# Tuning a minibinder against MobA

The starting design is an 80-residue helical minibinder, modelled against molybdopterin-guanine dinucleotide biosynthesis protein MobA from Micrococcaceae (possibly one domain of it).

Target: MLCLTESATYVTQHLPAWANELLASLEIDPVEVDLETLNRIAATVDDGPSQAHLLIGFIAGYAAGLAEGGGMADFDRAHAASVRFMRKHVVGE

Starting design: MKKIANKLYAIADRIAKKSSEIDSYIVRLLFSMDKGRLKKVKKYVKKLEKLAPKDKELMSVLKELKKYIKEHPEEFNENN

Here is the predicted structure of the unmutated complex.
């Protein structure tokens, strides 16, 4: 049993601040994400991408899915707009 | 609503190379429209009118959106 399990145990239900800020910037309500389970699945299947890669992919997919599901755009158009937004706010471009 | 959103996505695609700031506010507007967040929609419309008053296509679509809001108040949440 590891002495320092705080990060693995305590963050299963709460996204990091930068992820919540990105969702808020996209006008997406806060969501609960089972990060611990997603990380374990990723680690089991492919020795997995980092948590940041999982969350960036999740946010991009969720944003495009909301827009497509609401009939606002097809996936390709919504995805491109969301990714441009995310790049600007994360990378600064 | 769908037709207005389609126009805004097309405008955002056109503008993306010229102004990432205007593009970003169009995207914020689009997601606020999808959620029916009236206060946010009004906020982003006003911001875009300040940022790009000379873009006649965008101004026309924003006017169309304002008319839509008046005609379909049931689609919007006045508390957001």
């Amino acid at each position: 049993m590891l002495c320092l399990t705080e990060s693995a145990t305590y963050v299963t239900q709460h996204l990091p601040a930068w992820a919540n800020e990105l969702l808020a910037s996209l006008e997406i309500d806060p969501v609960e994400v089972d990060l611990e389970t997603l990380n374990r699945i990723a680690a089991t299947v492919d020795d997995g991408p980092s948590q940041a890669h999982l969350l960036i992919g999740f946010i991009a997919g969720y944003a495009a899915g909301l827009a497509e599901g609401g009939g606002m755009a097809d996936f390709d158009r919504a995805h491109a707009a969301s990714v441009r937004f995310m790049r600007k706010h994360v990378v600064g471009e | 609503m769908k037709k207005i959103a389609n126009k805004l996505y097309a405008i955002a695609d056109r503008i993306a190379k010229k102004s990432s700031e205007i593009d970003s506010y169009i995207v914020r507007l689009l997601f606020s429209m999808d959620k029916g967040r009236l206060k946010k929609v009004k906020k982003y419309v006003k911001k875009l009118e300040k940022l790009a008053p000379k873009d006649k296509e965008l101004m026309s679509v924003l006017k169309e959106l304002k008319k839509y809001i008046k005609e379909h108040p049931e689609e919007f949440n006045e508390n957001n």

The binder's first helix lies along the target's Met72, Arg77 and Arg84. Its second crosses the target's Leu26, Phe85 and Lys88, and its third meets a target loop at Glu27. All structures and binding effects here are computed predictions, not experimental findings.

Each mutant is made from and compared with the baseline, the best design so far. Substitutions are always in the binder and carry forward only where stated.

## 1. Ala16→Leu and Tyr44→Asp

Problem: Ala16 rests against the target's Arg84, and Tyr44 packs and hydrogen-bonds with its Glu27. Determine whether predicted binding rises after both substitutions.

Solution: No, it falls, and no reliable pose emerges. Aspartate may repel Glu27, or leucine may crowd Arg84.

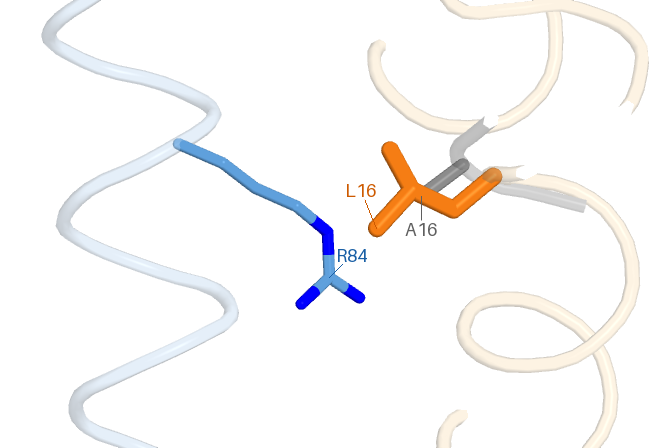
Ala16→Leu beside the target's Arg84, with the old side chain gray, the new one orange and target residues blue. Each close-up shows one of several predicted models, with close polar atoms joined by dashes; the discussion ignores those that don't recur across predictions.

## 2. Arg28→His

Problem: Arg28, in helix 2, lies against the target's Phe85 and hydrogen-bonds to its His89. Is histidine likely to make the binder stickier?

Solution: No, predicted binding is about unchanged. Histidine keeps the Phe85 contact without the hydrogen bond, which suggests that bond is dispensable.

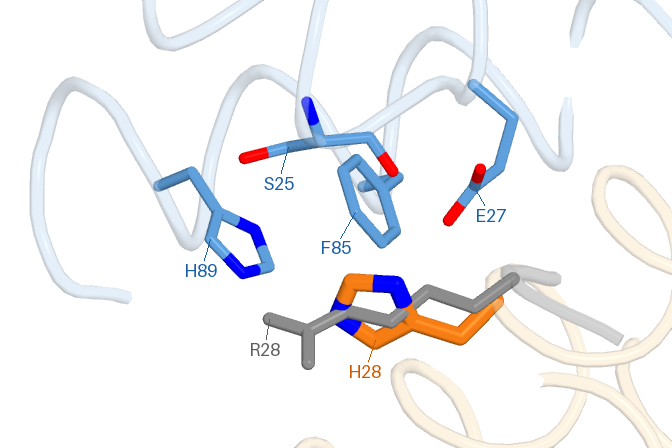
Arg28→His near the target's Phe85 and His89.

## 3. Ser19→Asp

Problem: Ser19, in the loop before helix 2, has no lasting target contact. Could aspartate boost predicted affinity?

Solution: Yes, it likely boosts binding greatly, and this mutant becomes the baseline. The contacts do not explain why: Asp19 also stays clear of the target, and the binder's Lys2 leaves target Gly71. Aspartate may stabilize the start of helix 2 or complement the target's positive charge from a distance.

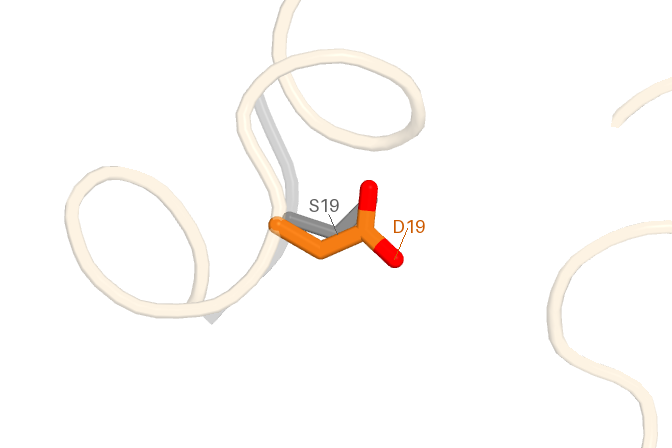
Ser19→Asp, with no target residue close enough to draw.

## 4. Ala5→Gly and Tyr9→Val

Problem: In helix 1, Ala5 touches the target's Met72, while Tyr9 spans its Met72, Ala73, Arg77, Ala78 and Ala81. Do these substitutions make a weaker binder?

Solution: Yes, weaker in the model. Val9 reaches only Arg77, and Gly5 merely grazes the target. New contacts from the binder's Lys2 apparently cannot replace the ring's broad coverage, and glycine may also loosen the helix.

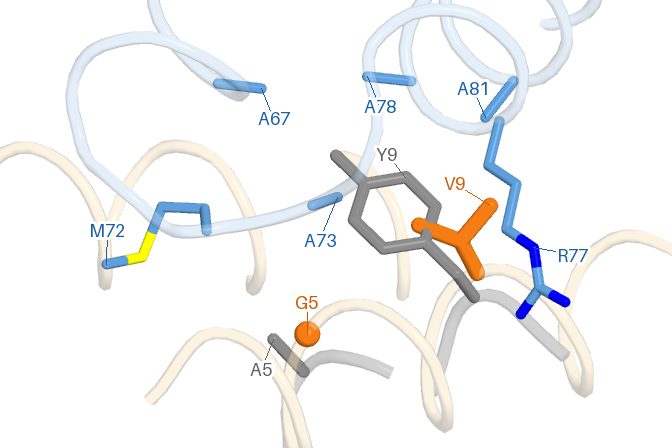
Tyr9→Val and Ala5→Gly by the target's Met72, Arg77 and Ala81.

## 5. Phe31→Ile and Tyr44→Asn

Problem: Phe31 nestles against the target's Leu26, Ile28 and Ala63, and Tyr44 hydrogen-bonds to its Glu27. Determine whether predicted binding rises with this pair.

Solution: No, it falls sharply, leaving no dependable pose. Isoleucine may underfill the hydrophobic patch, and asparagine may be too short for Glu27. Either could be responsible.

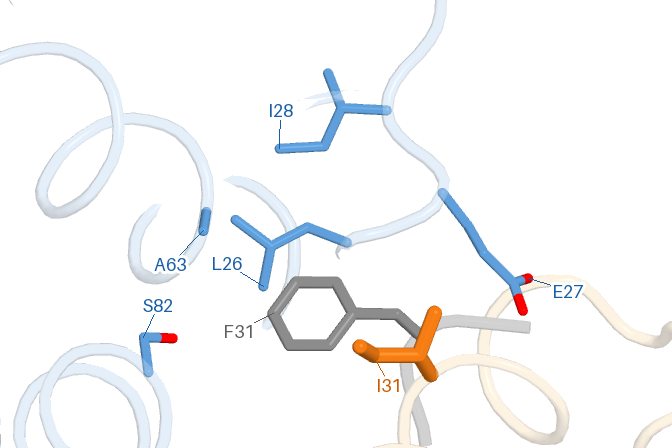
Phe31→Ile among the target's Leu26, Ile28 and Ala63.

## 6. Ser20→Ile and Leu30→Phe

Problem: In helix 2, Ser20 hydrogen-bonds to the target's Lys88, and Leu30 grazes its Met72. Are these substitutions likely to make the binder stickier?

Solution: No, likely far less sticky, and the model cannot place it with confidence. Isoleucine lacks serine's hydroxyl, while phenylalanine may disturb the binder's own packing.

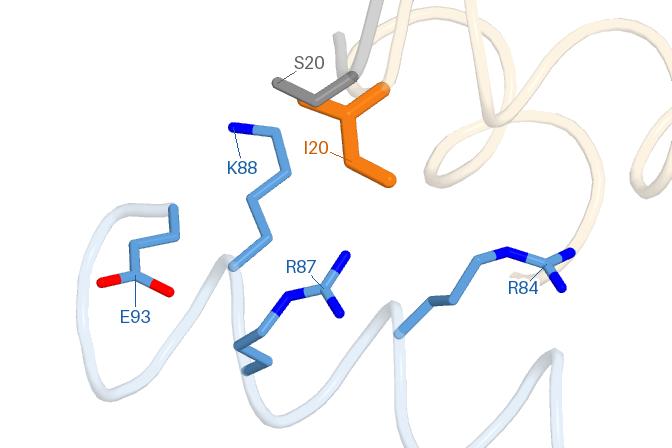
Ser20→Ile near the target's Arg84 and Lys88.

## 7. Val27→Leu

Problem: Val27, in helix 2, sits against the target's Ala81 and Phe85. Could leucine boost predicted affinity?

Solution: No, binding likely stays about level. Leu27 keeps Phe85 but loses Ala81. The binder's Ser20 and Ser24 gain hydrogen bonds to target Lys88, while Ser24 and Phe31 lose some packing, so the changes may cancel.

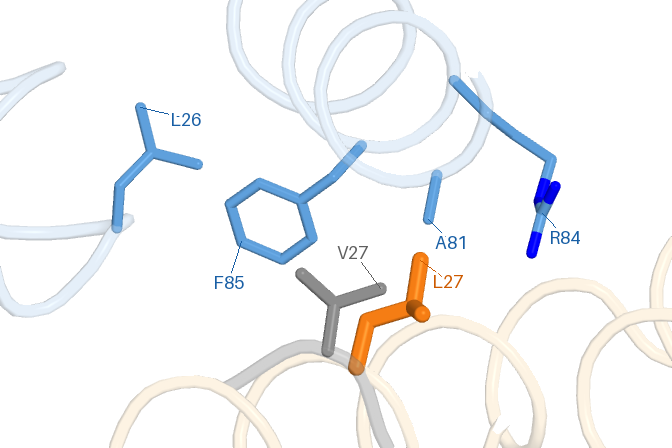
Val27→Leu beside the target's Ala81 and Phe85.

## 8. Val27→Gly and Arg28→Asp

Problem: Both original residues touch the target's Phe85, and Val27 also meets its Ala81. Do these substitutions make a weaker binder?

Solution: Yes, predicted to be far weaker, with no trustworthy pose. Glycine removes a hydrophobic side chain and favors helices poorly, and aspartate is probably an unsuitable neighbor for Phe85.

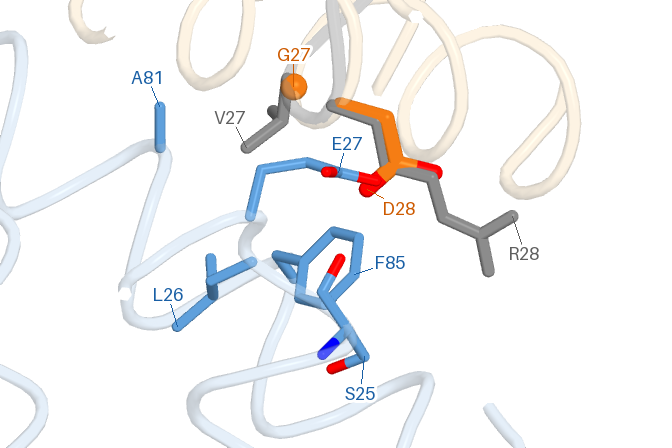
Arg28→Asp and Val27→Gly, overlaid on the baseline's pose near the target's Ala81 and Phe85.

## 9. Ala10→Trp and Asp34→His

Problem: Ala10, in helix 1, brushes the target's Arg77, and Asp34, in helix 2, lies against its Met72. Determine whether predicted binding rises with these larger residues.

Solution: No, it falls steeply. Trp10 packs against Arg77 and His34 adds target Leu66, but the binder's Met1 and Met33 lose Met72. The added bulk may shift the fit unfavorably.

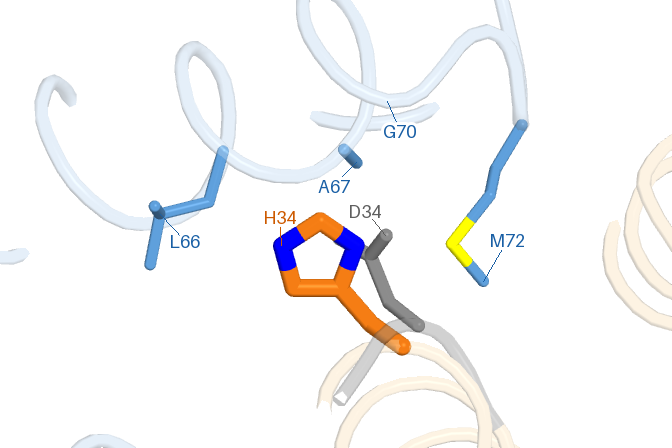
Asp34→His near the target's Leu66 and Met72.

## 10. Asp23→Glu

Problem: Asp23, in helix 2, forms a salt bridge with the target's Arg84. Is glutamate likely to make the binder stickier?

Solution: No, likely less sticky. Glu23 bridges to both Arg84 and Lys88 of the target, but the binder's Ser20 loses its hydrogen bond to Lys88. The longer side chain may disrupt an arrangement that suits aspartate.

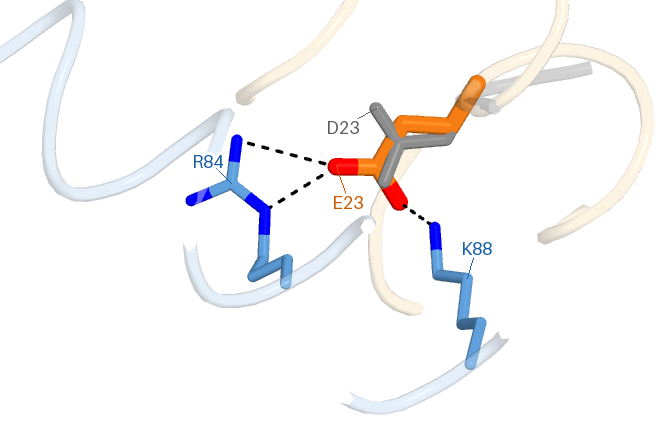
Asp23→Glu with the target's Arg84 and Lys88.

## 11. Ala10→Trp and Lys40→Arg

Problem: Ala10 lightly touches the target's Arg77, and Lys40, in helix 3, forms a salt bridge with its Glu27. Could this pair boost predicted affinity?

Solution: No, it likely reduces binding greatly. Arg40 keeps the bridge and Trp10 again meets Arg77, so the contacts offer little explanation. Tryptophan, shared with mutant 9, is a suspect but is never tested alone.

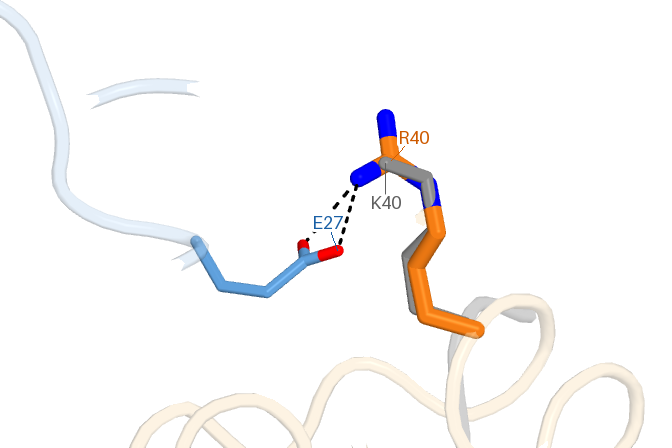
Lys40→Arg facing the target's Glu27.

## 12. Ala12→Pro

Problem: Ala12, within helix 1, only skims the target's Arg84. Does proline make a weaker binder?

Solution: Yes, far weaker by prediction, and the pose becomes uncertain. Proline cannot donate a backbone hydrogen bond and probably distorts the helix carrying the binder's Tyr9 and Asp13.

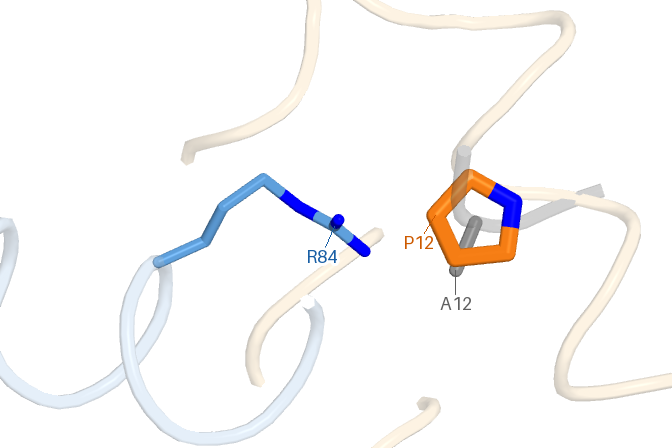
Ala12→Pro near the target's Arg84.

## 13. Leu30→Ile and Lys40→Gln

Problem: Leu30 grazes the target's Met72, and Lys40 pairs with its Glu27. Determine whether predicted binding rises after both substitutions.

Solution: No, it drops sharply, without a reliable pose. Neutral glutamine cannot form the salt bridge, and isoleucine's branching near the backbone may unsettle helix 2. Their effects cannot be separated.

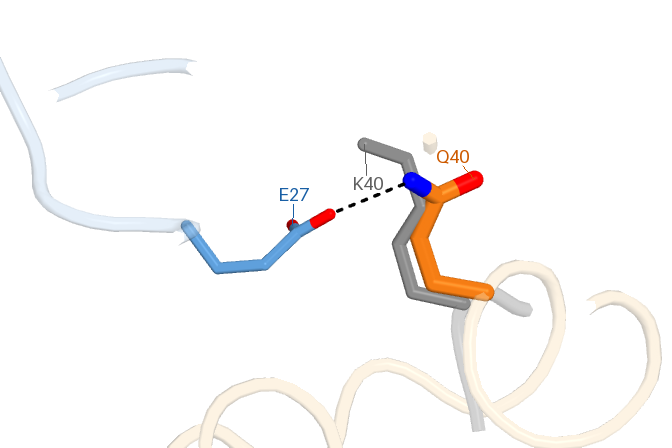
Lys40→Gln beside the target's Glu27.

## 14. Asp23→Gly

Problem: Asp23 packs against the target's Arg84 and pairs with its charge. Is glycine likely to make the binder stickier?

Solution: No, likely much less sticky, with no convincing placement. Glycine removes the charge and may weaken the helix. Together with mutant 10, this suggests that both charge and length matter here.

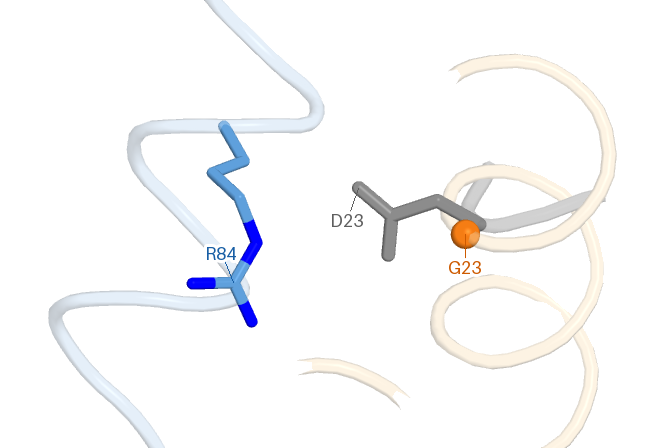
Asp23→Gly next to the target's Arg84.

## 15. Met1→Phe

Problem: Met1, at the binder's tip, rests on the target's Met72. Could phenylalanine boost predicted affinity?

Solution: No, it likely reduces binding substantially. Phe1 hardly reaches Met72, though the binder's Lys2 regains target Gly71. A rigid ring may fit less well than flexible methionine, but these small contact changes do not explain so large a drop.

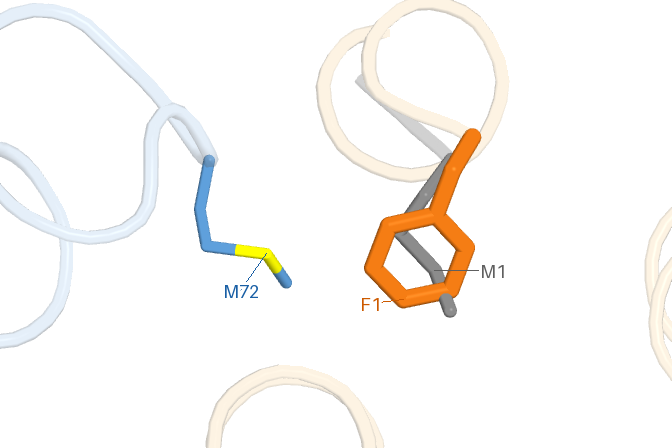
Met1→Phe near the target's Met72.

## 16. Asn6→Arg and Asp34→Gln

Problem: In the baseline, Asn6 of helix 1 only brushes the target's Met72 and Arg77, while Asp34 lies against that methionine. Do these substitutions make a weaker binder?

Solution: No, a far stronger one in the model, and it becomes the baseline. Arg6 forms a salt bridge with target Asp74, packs against Ala73 and hydrogen-bonds to the Gly71 backbone. Gln34 keeps Met72 and hydrogen-bonds to the target's Leu66 backbone. These longer polar side chains seem to secure the Met72 loop from both sides, though neither can be credited alone.

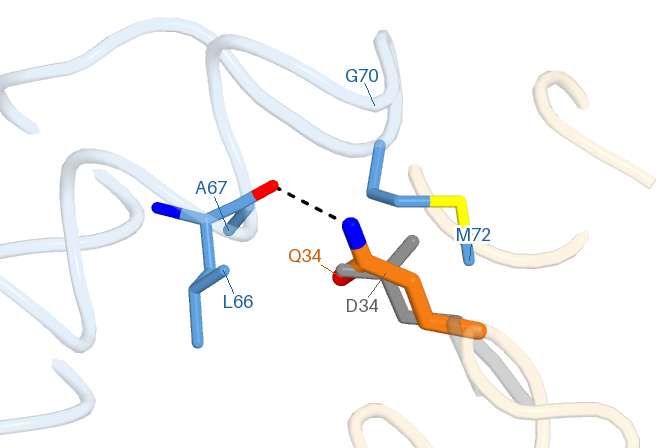
Asp34→Gln by the target's Leu66 and Met72.

## 17. Arg28→Met and Lys40→Arg

Problem: Arg28 leans on the target's Phe85, and Lys40 forms a salt bridge with its Glu27. Determine whether predicted binding rises with this pair.

Solution: No, it falls. Both interactions persist, so the contacts leave the decline unexplained. Arg40 also appears in mutant 11, which casts suspicion on it without isolating it.

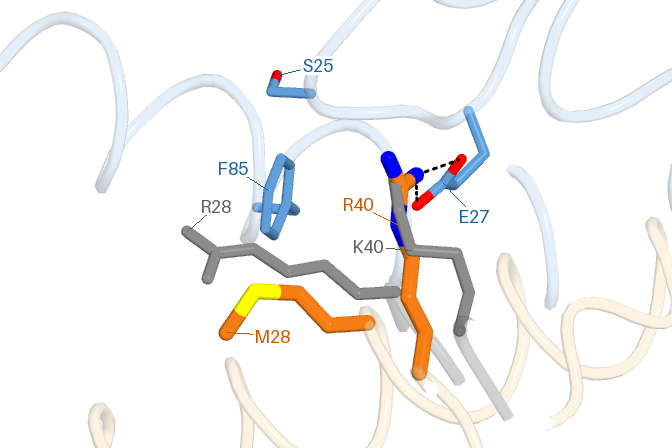
Arg28→Met and Lys40→Arg with the target's Phe85 and Glu27.

## 18. Val27→Leu and Leu65→Ile

Problem: Val27 touches the target's Ala81 and Phe85, while Leu65, in helix 4, has no lasting target contact. Are these substitutions likely to make the binder stickier?

Solution: Yes, likely stickier, and this mutant becomes the baseline. Leu27 keeps both contacts and adds target Leu26, while Ile65 stays off the interface. The binder's Tyr9 and Phe31 gain target Ala67, though Met1 loses Met72. Fuller hydrophobic packing may explain the gain, but leucine alone made little difference in mutant 7, so Ile65 or the newer baseline may contribute.

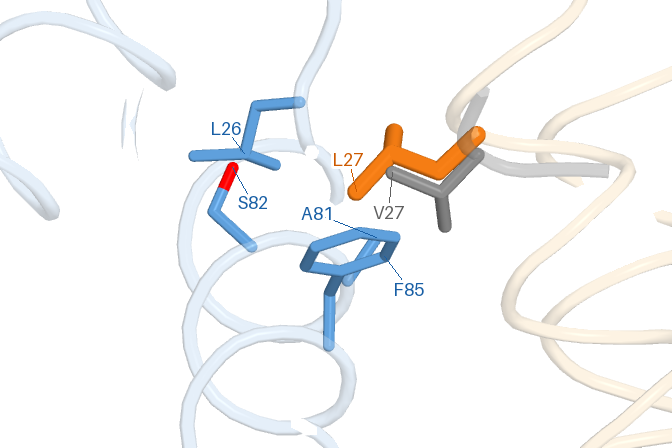
Val27→Leu among the target's Leu26, Ala81 and Phe85.

## What the predictions favor

Mutant 18 is the best design overall, carrying Asn6→Arg, Ser19→Asp, Val27→Leu, Asp34→Gln and Leu65→Ile. Its predicted binding is far better than the starting design's, and its interface is modelled with confidence.

Final design: MKKIARKLYAIADRIAKKDSEIDSYILRLLFSMQKGRLKKVKKYVKKLEKLAPKDKELMSVLKEIKKYIKEHPEEFNENN

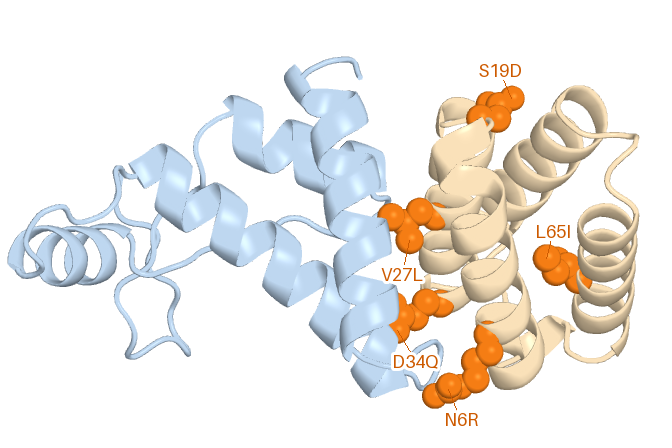
The final complex, with the target pale blue, the binder pale orange and side chains that differ from the start as orange spheres.

The predictions favor a hydrophobic center, with aromatic rings at binder positions 9 and 31 and leucine or valine at 27. Together these cover the target's Leu26, Ala63, Ala67, Met72, Ala81 and Phe85.

Around that center, they favor polar side chains of matching charge and reach. The binder's Asp13 and Asp23 meet the target's Arg77 and Arg84, and Ser20 meets its Lys88. The binder's Arg37, Lys40 and Tyr44 surround target Glu27, with Arg37 also reaching Asp29. Arg6 and Gln34, favored as a pair, engage the target's Asp74 and its backbone near Met72. Binder position 28 tolerates histidine, and Asp19 is favored despite having no steady contact.

The predictions argue against proline at binder position 12, phenylalanine at 1, and either glutamate or glycine at 23. On the weaker evidence of paired substitutions, they also discourage shrinking the aromatic residues, placing glycine at 5 or 27 or tryptophan at 10, and replacing Leu30 or Lys40.